# Editing a minibinder against a Nonomuraea DNA methyltransferase

The target is a class I SAM-dependent DNA methyltransferase from Nonomuraea, possibly a single domain of it. The binder is a 72-residue minibinder.

Target sequence: MYPAELAESYNRVYLGRGKDYAGEAADAVRWIRRHAPGAASLLDVACGTGNHLRFYAEAFDEVAGMDLSQDMLAVAKESLPGVPLHLGDIRDFDLGRTYDAVSCLFAVGHLQSAEELDAALARMAAHVVRGGVVVVEPWWSPDTFDARHVSAELFDDRQPVLARMSHSVRTGRRVRTDVHCMAAHPEAGVRHSSHSFELTLFTREEYEAAFTRCGLSPVHVEGSPWDCGLLLGVRA

Starting binder: MSEPDWEVEGEDYKLQKYGKNLIIMFKKYDFYFINGKTVNYDKEDDAYFLVENGKSREITKEEAEEIIKQLR

The site lies on the target's β-strands, between R148 and H192, so residue numbers in that range always belong to the target. It offers nonpolar side chains (V150, A152, L154, M165, M182, V190), histidines (H167, H180, H192) and charged groups (R148, D178).

The starting binder meets it mostly with strands of its own. Binder Y13, I24 and F26 cover the region around target M182 and H192, F31 and F33 lie against A152 and M165, and F49, V51 and S56 gather around V150. All structures and outcomes here are computed predictions, not experimental measurements. Each candidate is made from, and compared with, the best design so far, called the parent.

## 1. A47→L

The A47→L variant is expected to bind far more tightly than the parent. Alanine, on binder strand 6, has no steady target contact, while leucine just grazes target R148. Binder D42 also loses its hydrogen bond to H167. The longer side chain may fill space at the interface edge, but these contacts do not explain so large a gain. This candidate becomes the parent.

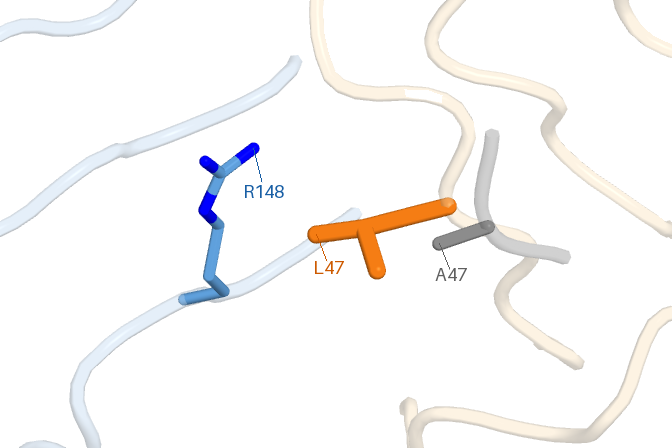
A47→L beside target R148, with the old side chain in gray, the new one in orange and the target in blue. In every panel, a dashed line is a polar contact in that particular model; the text counts only contacts that most of the models share.

## 2. G10→S/Y13→F/L15→F

Introducing G10→S/Y13→F/L15→F sharply lowers predicted affinity. On the parent's strand 2, Y13 rests against target M182, V190 and H192, and L15 against M182, while G10 on strand 1 has no steady contact. The candidate cannot be placed confidently on the target, and no single edit can be blamed. The parent stays.

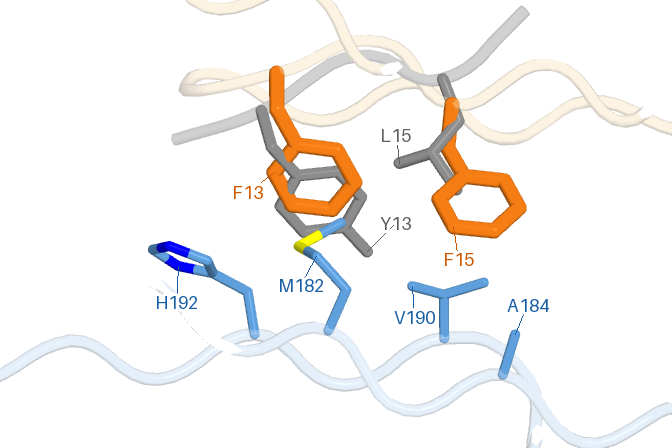
Y13→F and L15→F with target M182, A184, V190 and H192.

## 3. S56→D

The S56→D variant's computed affinity probably sinks below the parent's. Serine, on strand 7, touches target V150 and hydrogen-bonds to its backbone. Aspartate does the same and also reaches H149. Elsewhere, binder K28 loses its salt bridge with D178, and D42 replaces N40 as hydrogen-bond partner to H167. The larger side chain may unsettle the wider interface, and the edit is dropped.

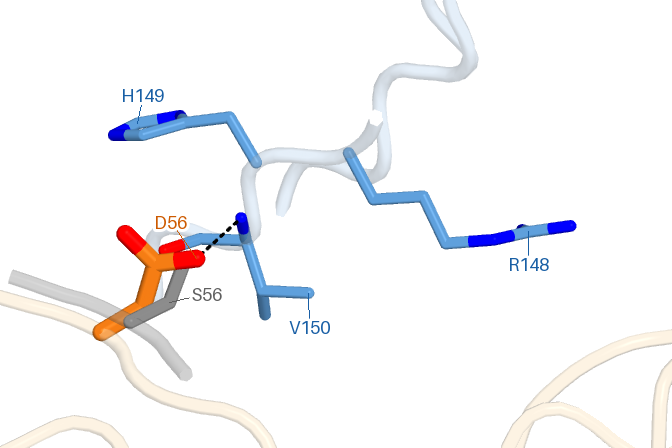
S56→D with target R148, H149 and V150.

## 4. F49→R

With F49→R, the binder likely ranks far below the parent in predicted binding. The phenylalanine on strand 6 lies across target R148, V150 and H167, whereas arginine yields no reliable complex. Plausibly, losing the ring removes packing while the new positive charge repels R148. F49 stays.

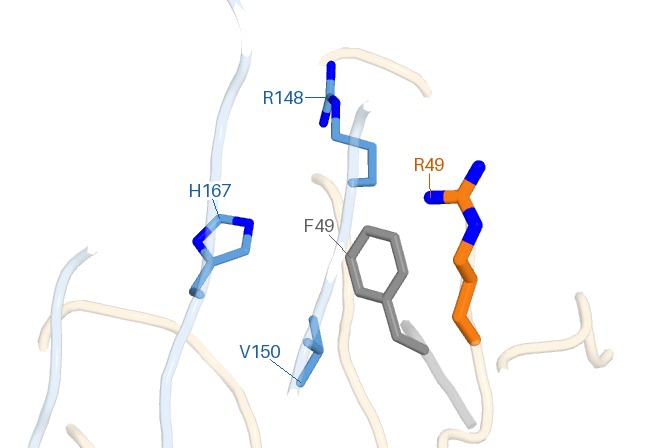
F49→R with target R148, V150 and H167.

## 5. Y13→F

The Y13→F variant is expected to bind less tightly than the parent. Either ring sits against target M182, V190 and H192, so the contacts do not show why removing the hydroxyl costs anything. The parent is unchanged.

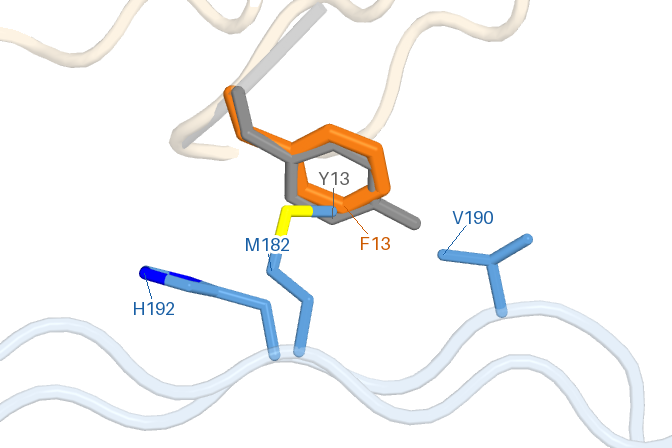
Y13→F with target M182, V190 and H192.

## 6. S56→N

Introducing S56→N greatly decreases modelled affinity. Like aspartate, asparagine keeps the hydrogen bond to target V150's backbone and adds contact with H149. Farther away, binder Y29 shifts its packing from D178 to H180, L22 leaves L154, and F26 leaves H192. Asparagine is neutral, so size or shape seems a likelier problem at position 56 than charge. Serine stays.

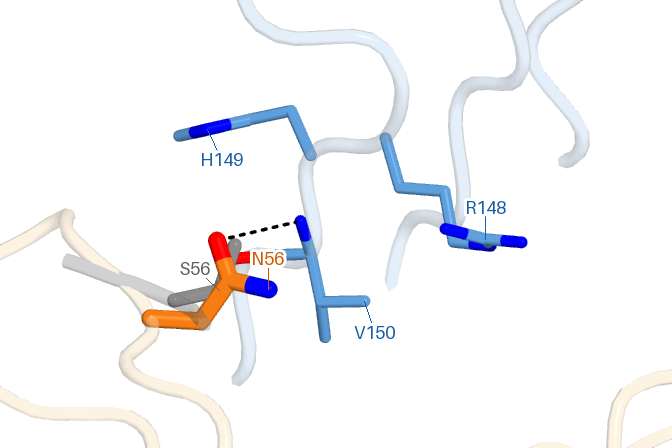
S56→N with target R148, H149 and V150.

## 7. Y13→R/F26→A/Y29→E

The Y13→R/F26→A/Y29→E variant's predicted affinity probably falls far below the parent's. Besides Y13, it removes F26, a loop residue covering target M165, H180, M182 and H192, and Y29, which meets H167 and hydrogen-bonds to D178 from strand 4. No dependable binding arrangement emerges. Lost aromatic packing is a plausible cause, as is a glutamate near D178, but the effects cannot be separated. None of the edits is kept.

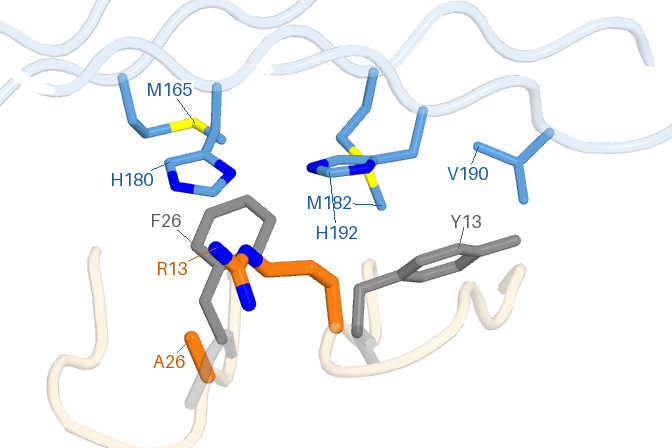
Y13→R and F26→A with target M165, H180, M182, V190 and H192.

## 8. V51→I

With V51→I, the binder likely ranks far below the parent in computed affinity. Both side chains touch target V150 from strand 6, but contacts with H167 change: binder D42 and F49 stop packing there, and the hydrogen bond passes from N40 to D42. The extra carbon may crowd a snug fit and displace its neighbours. Valine stays.

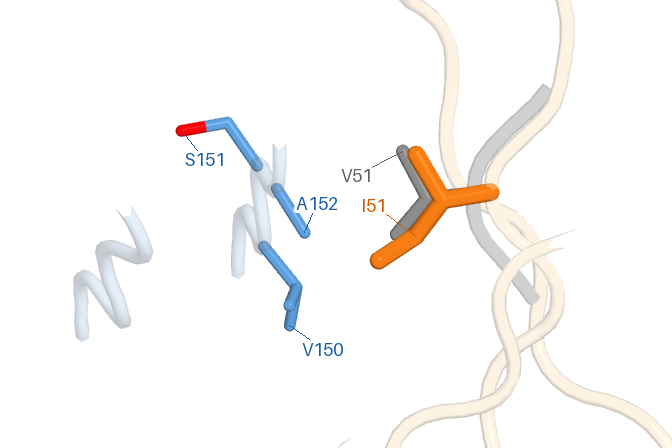
V51→I with target V150, S151 and A152.

## 9. W6→M/Y13→F/F26→L

The W6→M/Y13→F/F26→L variant is predicted to bind more tightly than the parent. Position 6, on strand 1, has no steady target contact before or after, and F13 keeps tyrosine's partners. L26 holds target H180 and H192 but gives up M165 and M182. Nearby, binder D12 gains a hydrogen bond to H192 and Y29 settles against H180, while L15 loses M182.

A smaller residue at 26 may let its neighbours approach the histidines, but no candidate isolates that edit. Since Y13→F alone was unfavorable, its companions may either outweigh it or change its effect. This candidate becomes the parent, with all three edits.

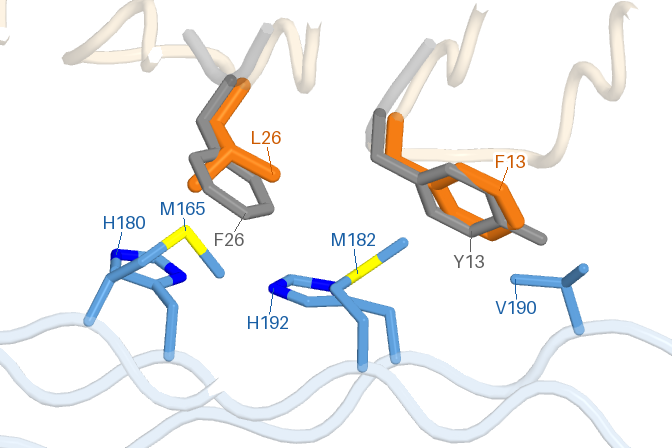
Y13→F and F26→L with target M165, H180, M182, V190 and H192.

## 10. S56→T

Introducing S56→T leaves predicted affinity essentially unchanged. Threonine keeps the hydrogen bond to target V150's backbone and adds contact with H149. Aspartate and asparagine did so too, which suggests that a compact hydroxyl side chain is what sets serine and threonine apart. The parent keeps serine.

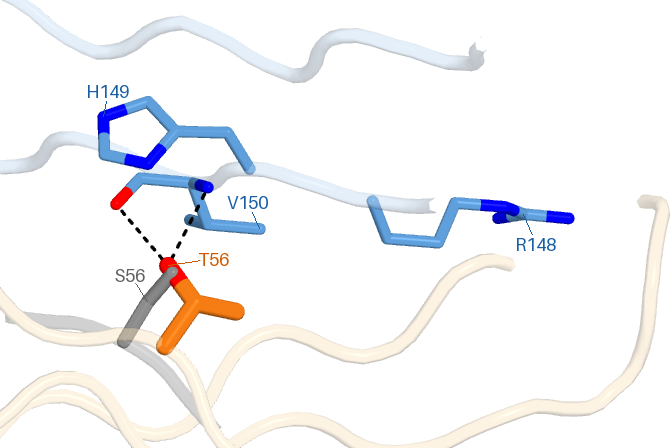
S56→T with target R148, H149 and V150.

## 11. F33→Y

The F33→Y variant's modelled affinity probably drops far below the parent's. F33, on strand 4, nestles among target A152, E153, L154 and M165. With tyrosine, the binder's placement becomes uncertain. This largely nonpolar patch may offer the added hydroxyl neither room nor a partner, and F33 stays.

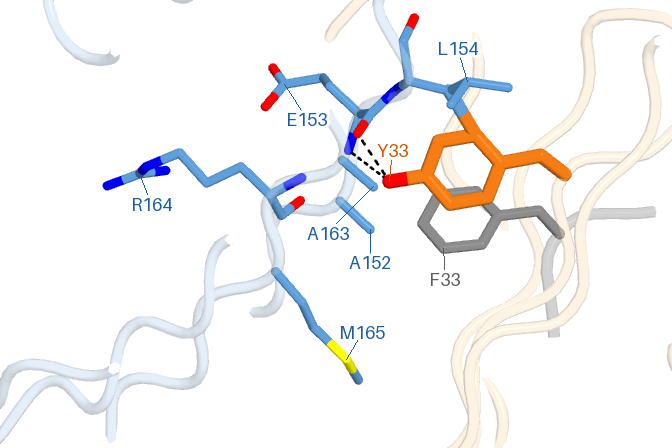
F33→Y with target A152, E153, L154, A163, R164 and M165.

## 12. F49→V

With F49→V, the binder likely ranks below the parent in predicted binding. Valine still touches target V150 but no longer reaches R148 or H167, and binder F31 loses A152. New contacts with R148, packing from L47 and a salt bridge from E58, apparently do not compensate. A small nonpolar residue seems to do only part of the ring's job, so the edit is dropped.

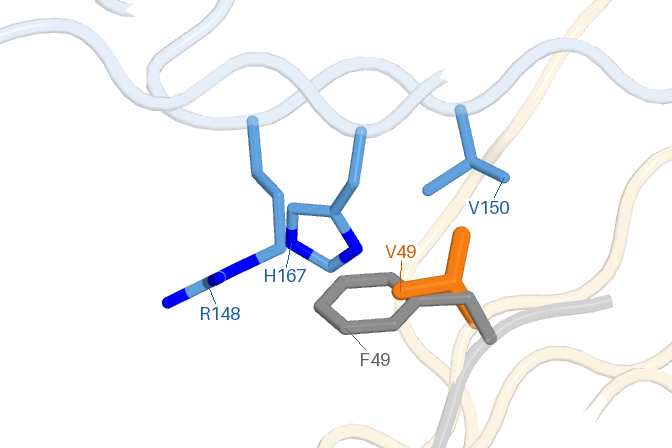
F49→V with target R148, V150 and H167.

## 13. F31→L/L47→F/F49→K

The F31→L/L47→F/F49→K variant is expected to bind far less tightly than the parent. F31 had covered target A152 and M165 from strand 4, while L47 and F49 adjoined R148. The new complex is too uncertain to read contacts from. Lysine at 49 echoes the earlier arginine, though the other edits may contribute. The parent stands.

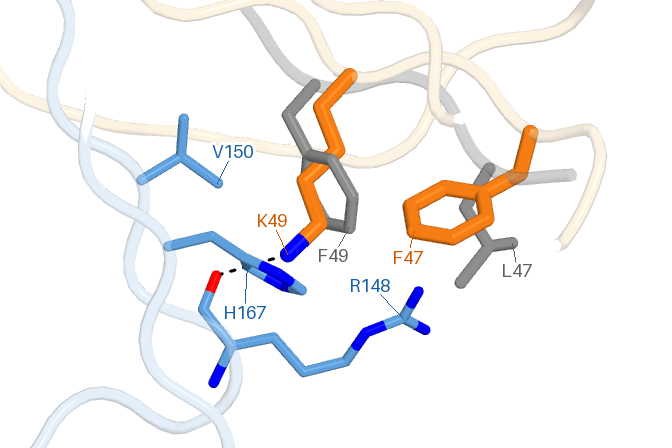
F49→K and L47→F with target R148, V150 and H167.

## 14. L47→M

Introducing L47→M leaves computed affinity about where it was. Methionine, like leucine, only brushes target R148, so these similarly sized nonpolar side chains appear interchangeable here. Leucine is retained.

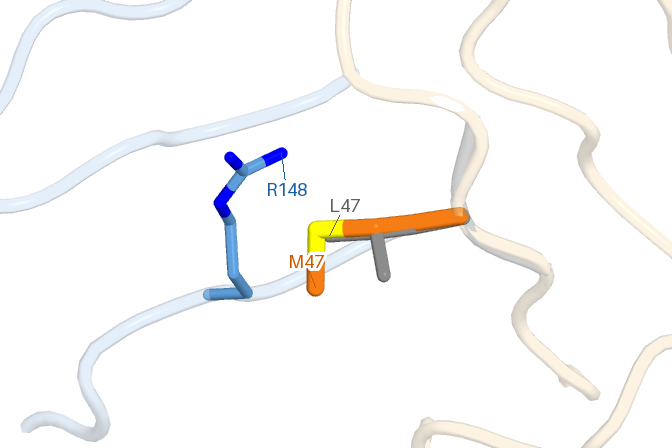
L47→M with target R148.

## 15. F13→V/Y29→F/T38→K

The F13→V/Y29→F/T38→K variant's predicted affinity probably sinks far below the parent's. The edits remove the ring against target M182, V190 and H192, take the hydroxyl from a tyrosine that hydrogen-bonds to D178, and put a charge on strand 5 where threonine touched A152. Any of these could matter, and no trustworthy structure emerges to distinguish them. All are discarded.

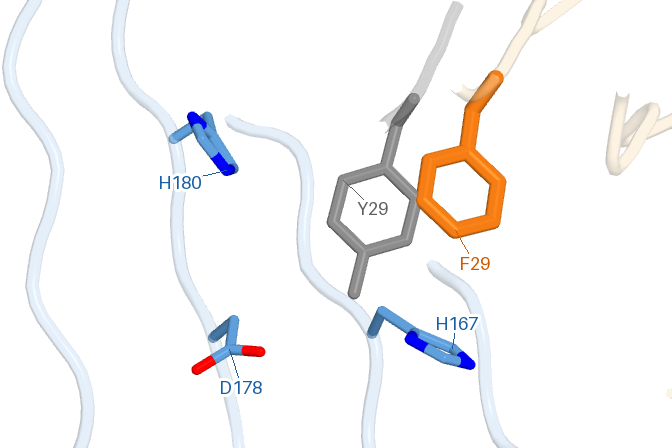
Y29→F with target H167, D178 and H180.

## 16. F33→Y/D45→F/V51→L

With F33→Y/D45→F/V51→L, the binder likely ranks far below the parent in modelled affinity. Again it finds no well-defined position on the target. F33→Y did that alone, so we cannot tell the cost of removing loop residue D45's salt bridge with target R148, or of enlarging V51 beside V150. The parent is kept.

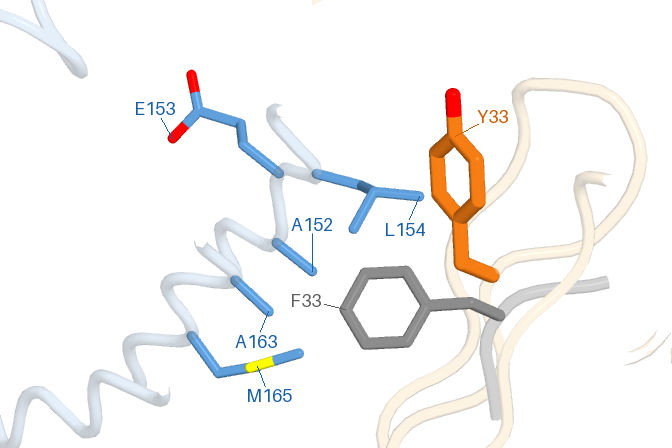
F33→Y with target A152, E153, L154, A163 and M165.

## What this target wants

The best design is candidate 9, which carries W6→M/Y13→F/F26→L/A47→L and is predicted to bind far more tightly than the start, through a confidently modelled interface.

Final binder: MSEPDMEVEGEDFKLQKYGKNLIIMLKKYDFYFINGKTVNYDKEDDLYFLVENGKSREITKEEAEEIIKQLR

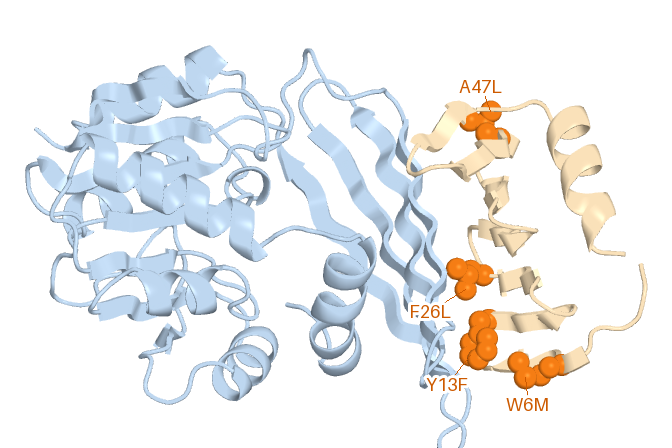
The final complex, with the target in pale blue, the binder in pale orange and side chains that differ from the start as orange spheres.

The predictions favor a nonpolar, ring-rich binder face: F49 across target R148, V150 and H167, F33 and F31 over A152 and M165, and an aromatic residue at 13 against M182, V190 and H192. Beside V150 they favor compact side chains, valine at 51 and serine or threonine at 56. At 47, leucine or methionine is preferred to alanine, while M6, F13 and L26 are supported only as a set.

Polar contacts complete the modelled interface: binder D42 and D45 with target R148, K28 and Y29 with D178, N40 with H167, and D12 with H192. None of these binder residues is tested alone. The predictions disfavor a positive charge or a small side chain at 49, a hydroxyl on the ring at 33, extra bulk at 51, and aspartate or asparagine at 56.